# Reading a minibinder's interface with ribosomal protein uS5

A lone phenylalanine supplies the only aromatic ring at this binding site, where strands and a helix present greasy side chains among charged ones. The site belongs to small ribosomal subunit protein uS5 from a Chloroflexota bacterium, and facing it is a helical minibinder of 86 residues.

Target sequence: MGGGRYSSGERSELADRVVRVNRVAKVVKGGRKFSFSALIVVGDMNGRVGAGIGKAREVTEAIRKGMEVAKRNMITVPMVGTTIPHEVRLKWGAARIMLKPAAPGTGVISGGAMRAVIETAGIKDILTKSHGTNNPINTVRATLAALQQLKTAQQVAELRGKDMEQMVGKRLAAAYSQSSPQGGGGAEGAGVAAPAAGGARG

Starting binder: SKGEYKKVYKLLKELGKYLEKQEDLSEEVMELLLAIAQLMYSIKTNGYGVHPETKKAMKKLMDKMKKFKDPKIKKVYKFLEKVYNQ

Every structure and outcome here is a computed prediction, untested by experiment.

At the start, the binder's first helix places Glu20 against that ring, the target's Phe36, while its backbone hydrogen bonds to the target's Arg23. The second helix lies across the target's strand residues Val18 and Val21 and its helix from Val59 to Met67. Each variant is made from, and compared with, the best design so far, which we call the template.

## Glu31 to Leu

Is the Glu31 to Leu variant a better binder than the template? No, it is predicted to be far poorer, and we discard it.

Glu31, on the binder's second helix, has no lasting contact with the target, yet with leucine there the binder cannot be placed reliably. The contacts do not explain this.

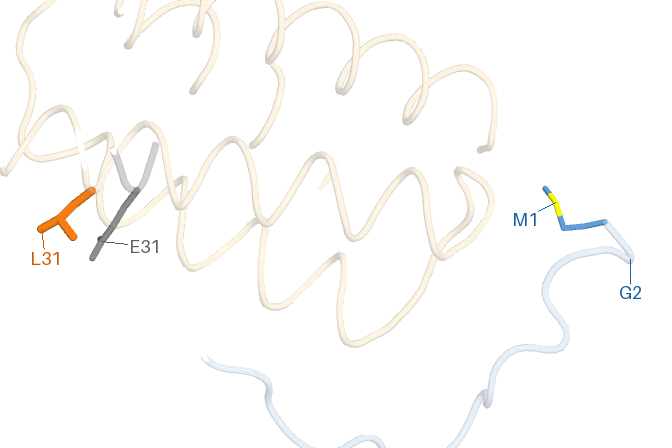
Glu31 to Leu near the target's Met1 and Gly2, with the old side chain gray, the new one orange and target residues blue. Throughout, dashed lines are the polar contacts of just the one model drawn; the description keeps to bonds found in a majority of the models.

## Lys56 to Glu

Does the Lys56 to Glu variant bind less well than the template? Yes, far less well in the prediction, so lysine stays.

Lys56, on the binder's third helix, forms a salt bridge with the target's Glu13. After the charge is reversed, no dependable binding arrangement emerges. Repulsion between the acidic side chains is a plausible cause.

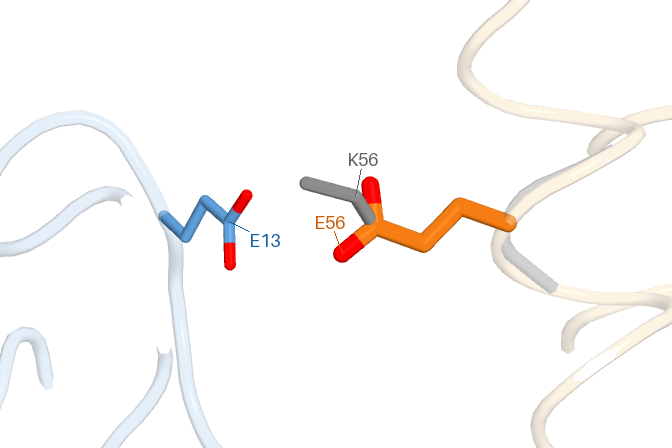
Lys56 to Glu beside the target's Glu13, with the variant laid onto the earlier design's pose.

## Ile73 to Val

Does changing Ile73 to Val impair binding? Yes, predicted binding is severely impaired, and the template stands.

Ile73 sits on the binder's fourth helix without a steady partner on the target, but trimming one carbon leaves the complex uncertain. The binder's own packing may suffer, though the interface contacts offer no explanation.

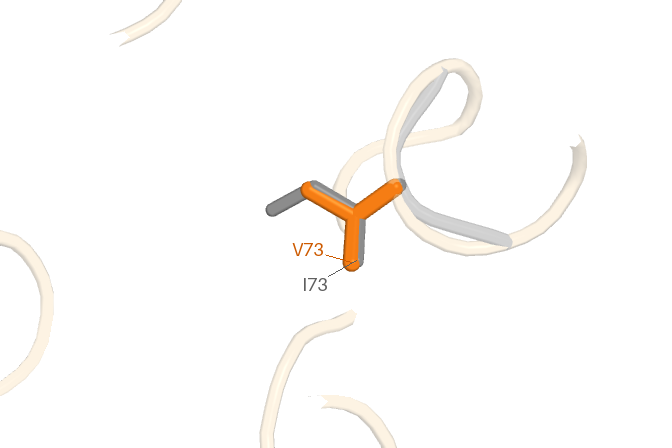
Ile73 to Val, laid onto the earlier design's pose, with no target residue near enough to draw.

## Ala37 to Thr

Does the Ala37 to Thr variant lose affinity? No, it gains a great deal of predicted affinity and becomes the template.

On the binder's second helix, Ala37 rests against the target's Thr60 and Ile63, whereas threonine meets Ile63 and Arg64. Elsewhere, the binder's Gln22 gains a backbone hydrogen bond to the target's Arg23. The slightly larger, branched side chain probably fits the target's helix more snugly and may adjust how the whole binder sits.

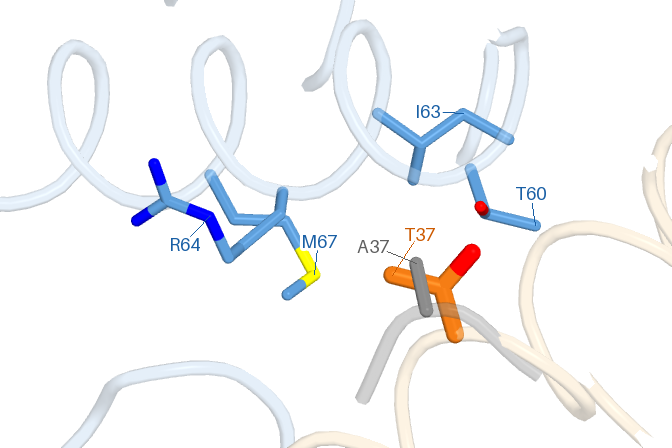
Ala37 to Thr among the target's Thr60, Ile63, Arg64 and Met67.

## Met30 to Leu

Does changing Met30 to Leu make a better binder? Yes, it is predicted to be better, and leucine joins Thr37 in the template.

Met30, on the binder's second helix, lies against the target's Val18, Arg20 and Val21. Leucine keeps the valines and gives up the arginine. Being less flexible than methionine, it may cover this greasy stretch of strand while sacrificing less freedom of movement.

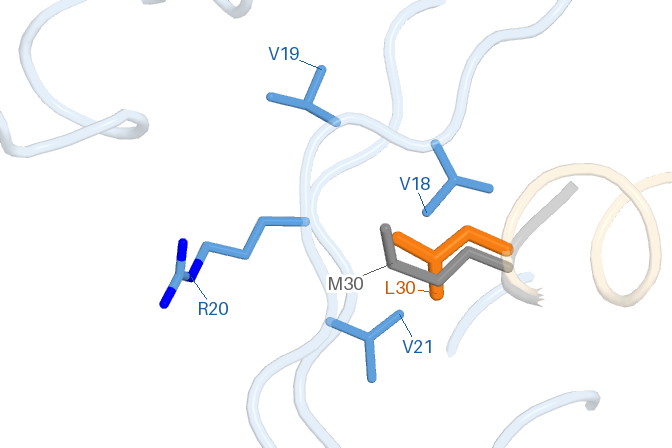
Met30 to Leu beside the target's Val18, Val19, Arg20 and Val21.

## Lys13 to Arg, Glu23 to Tyr, Leu30 to Tyr and Leu34 to Trp

With Lys13 to Arg, Glu23 to Tyr, Leu30 to Tyr and Leu34 to Trp, does the variant bind less well? Yes, modelled binding is much weaker, and none is kept.

In the template, the binder's Lys13 on the first helix grazes the target's Glu58, and its loop residue Glu23 grazes the target's Arg23. The second-helix leucines are more engaged: Leu30 covers the target's Val18 and Val21, and Leu34 its Asp16, Arg17 and Val18. The variant finds no convincing placement. Large rings may crowd the strand, but we cannot blame any single change.

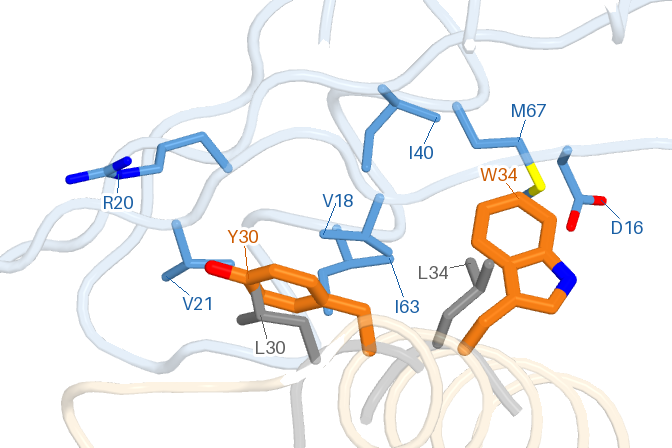
Leu34 to Trp and Leu30 to Tyr, with target residues including Asp16, Val18, Val21 and Ile63.

## Leu25 to Thr

Is binding impaired by changing Leu25 to Thr? Yes, it is predicted to weaken, so we keep leucine.

From the loop after the binder's first helix, Leu25 presses on the target's Val21, which threonine hardly reaches. The binder's Glu23 gains packing and a salt bridge with the target's Arg23, but that apparently cannot replace the hydrophobic contact.

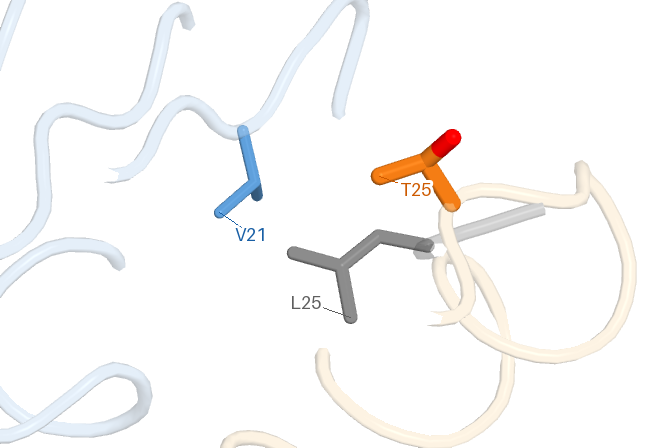
Leu25 to Thr next to the target's Val21.

## Lys21 to Ala, Glu23 to Gln, Leu33 to Val and Thr37 to Met

Is affinity lost on combining Lys21 to Ala, Glu23 to Gln, Leu33 to Val and Thr37 to Met? Yes, computed affinity falls sharply, and the template is unchanged.

The binder's Lys21 and Glu23, where the first helix turns into the loop, only brush the target's Arg23. On its second helix, Leu33 meets the target's Val59, and Thr37 here meets Thr60, Ile63 and Arg64. The variant has no reliable bound position. Shortening one side chain while lengthening its neighbour could spoil the fit between helices, although the effects cannot be separated.

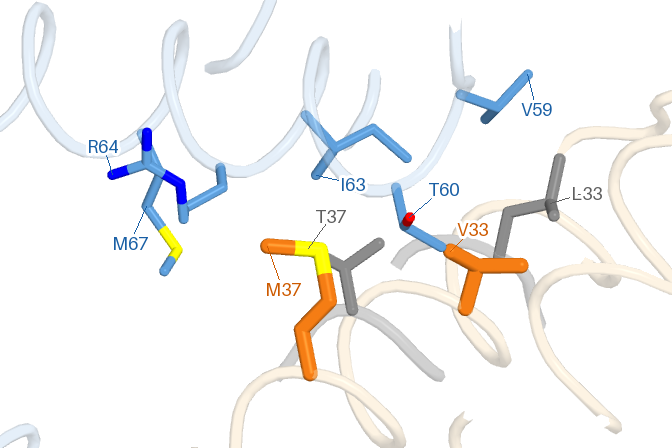
Thr37 to Met and Leu33 to Val, with the target's Val59, Thr60, Ile63, Arg64 and Met67.

## Lys60 to Arg

Is the Lys60 to Arg variant a better binder? No, the two are predicted to be on par, and lysine remains.

Neither side chain at this position on the binder's third helix holds onto the target. The salt bridge from the binder's Lys56 to the target's Glu13 disappears without evident cost, which suggests that the bridge itself contributes little.

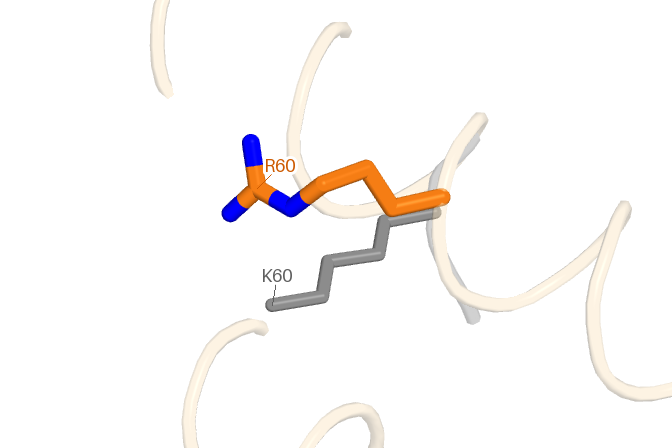
Lys60 to Arg, with no target residue close enough to show.

## Leu34 to Tyr, Thr37 to Tyr, Gln38 to Tyr and Glu53 to Asn

Does a variant carrying Leu34 to Tyr, Thr37 to Tyr, Gln38 to Tyr and Glu53 to Asn bind less well? Yes, it is expected to bind far less well, and we set it aside.

Along the binder's second helix, Leu34 lies on the target's Asp16, Arg17 and Val18, Thr37 on the target's helix, and Gln38 hydrogen bonds to the target's Asp16. Glu53, on the binder's third helix, has no steady partner. The altered binder cannot be docked with confidence, perhaps because three tyrosines are too bulky for this closely fitted face.

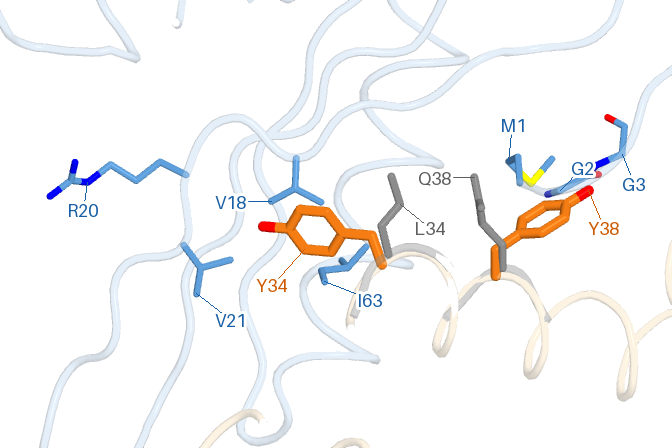
Leu34 to Tyr and Gln38 to Tyr, laid onto the earlier design's pose, with target residues including Val18, Arg20, Val21 and Ile63.

## Leu33 to Lys

Does changing Leu33 to Lys impair binding? Yes, the predicted damage is large, so leucine stays.

Leu33, on the binder's second helix, nestles against the target's Val59, and with lysine no trustworthy complex emerges. A likely reason is that a charged group must shed water to lie against valine and receives no compensating partner.

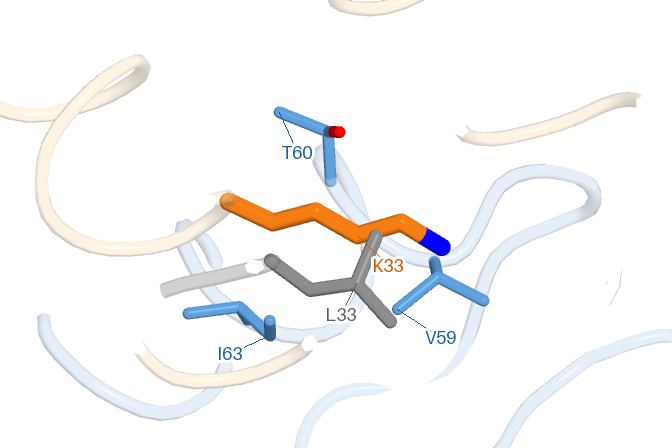
Leu33 to Lys beside the target's Val59, Thr60 and Ile63.

## Glu20 to Gln, Gln22 to Ala, Leu25 to Phe and Leu34 to Gly

Does the variant with Glu20 to Gln, Gln22 to Ala, Leu25 to Phe and Leu34 to Gly lose affinity? No, it gains predicted affinity, and all four changes enter the template.

On the binder's first helix, Gln20 does what glutamate does, lying against the target's Phe36 and Val59 and hydrogen bonding to the Val59 backbone. Binder positions 20 and 22 keep their backbone hydrogen bonds to the target's Arg23, and in the loop Phe25 takes over the contact with the target's Val21.

On the second helix, Gly34 gives up leucine's packing on the target's Asp16, Arg17 and Val18, and merely skims Val18, Ile63 and Met67. Meanwhile the binder's Gln38 gains packing against the target's Asp16 and Met67. Glycine may let the helix settle closer, and phenylalanine may cover the valine better, but the credit belongs to the set.

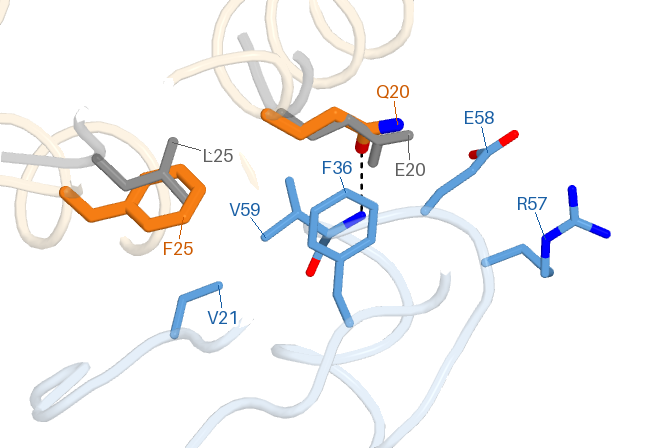
Glu20 to Gln and Leu25 to Phe, with the target's Val21, Phe36, Arg57, Glu58 and Val59.

## Phe25 to Ser, Leu30 to Phe, Thr37 to Asn and Lys60 to Arg

Do Phe25 to Ser, Leu30 to Phe, Thr37 to Asn and Lys60 to Arg together give a better binder? No, the prediction is for a far poorer one, and the template holds.

The binder's Phe25 and Leu30 share the target's Val21, Leu30 also covers its Val18, and Thr37 meets its Ile63 and Arg64. The variant's placement is unresolved. Since Lys60 to Arg, away from the interface, is neutral alone in an earlier template, suspicion falls jointly on the changes that disturb packing.

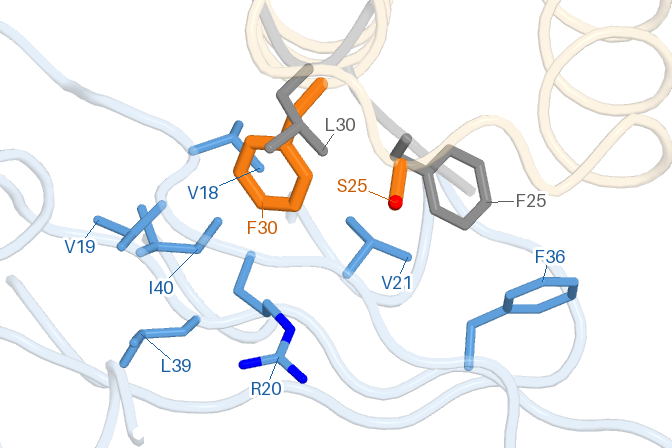
Leu30 to Phe and Phe25 to Ser, laid onto the earlier design's pose, with target residues including Val18, Val21 and Phe36.

## Lys56 to Arg

Does the Lys56 to Arg variant bind less well? No, about as well in the model, and the template stays.

Lys56 on the binder's third helix now has no persistent contact. Arginine forms a salt bridge with the target's Glu13, and the binder's Lys60 joins in. Such pairs may earn little because water already accommodates their charges well.

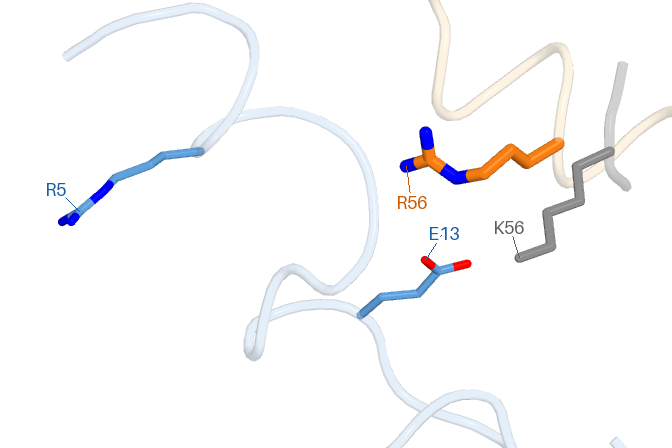
Lys56 to Arg with the target's Arg5 and Glu13.

## Glu23 to Lys

Does changing Glu23 to Lys impair binding? No, predicted binding is left intact, though without a gain the change is not adopted.

Either side chain in this binder loop only grazes the target's Arg23, which probably explains why reversing the charge matters so little. The binder's Phe25 also picks up contact with that arginine, to no clear benefit.

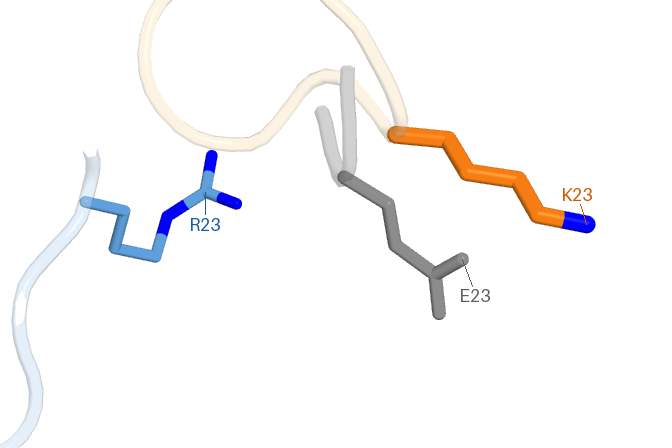
Glu23 to Lys beside the target's Arg23.

## Leu30 to Ala

Does the Leu30 to Ala variant lose affinity? Yes, the predicted loss is large, and we retain leucine.

On the binder's second helix, Leu30 covers the target's Val18 and Val21, while alanine scarcely reaches Val21. The binder shifts: its Lys17, Thr37 and Gln38 lose their packing on the target's Glu58, Arg64 and Met67, respectively. Its Phe25 gains contact with the target's Arg23 and Phe36, and its Glu27 forms a salt bridge with the target's Arg20, but these do not compensate. Leucine seems to anchor the whole arrangement.

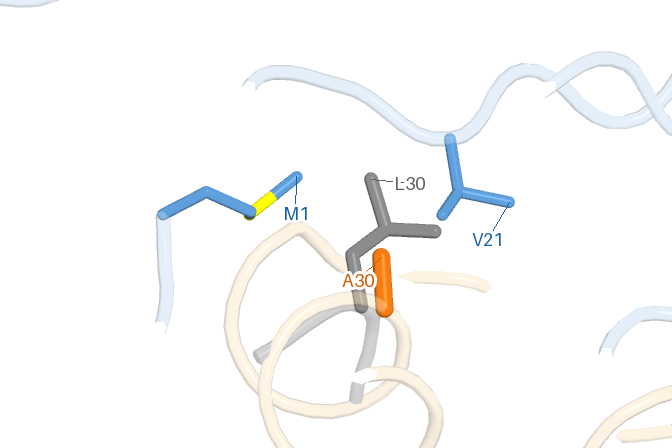
Leu30 to Ala with the target's Met1 and Val21, the old binder laid onto the new pose.

## The resulting design

The best design overall carries Glu20 to Gln, Gln22 to Ala, Leu25 to Phe, Met30 to Leu, Leu34 to Gly and Ala37 to Thr. It is predicted to bind far better than the start, with a confidently modelled interface.

Final binder: SKGEYKKVYKLLKELGKYLQKAEDFSEEVLELLGAITQLMYSIKTNGYGVHPETKKAMKKLMDKMKKFKDPKIKKVYKFLEKVYNQ

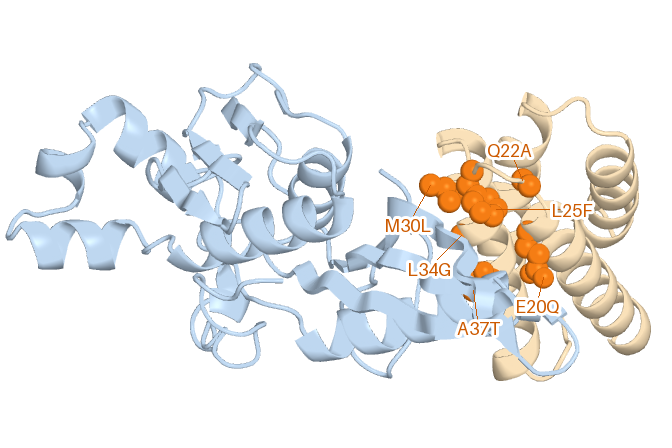
The final complex, with the target pale blue, the binder pale orange and side chains that differ from the start as orange spheres.

## What does this target want from a binder?

The predictions favor well-sized hydrophobic cover for the target's valines: leucine at binder position 30 over Val18 and Val21, leucine or phenylalanine at 25 over Val21, and leucine at 33 over Val59. Against the target's helix they favor compact threonine at 37, with the binder's Met40 and Tyr41 continuing the contact. Glycine at 34 is supported only as part of a combination.

Around this core, the favored design has Gln20 against the target's Phe36 and Val59, backbone from 20 to 22 bonded to the target's Arg23, Gln38 at its Asp16, and Lys13 and Lys17 paired with its Glu58.

The predictions argue against small side chains at binder positions 25 and 30, lysine at 33, glutamate at 56 and clusters of large rings along the second helix. Extra peripheral salt bridges bring little, and positions without steady target contacts, such as 31 and 73, are not automatically safe to change.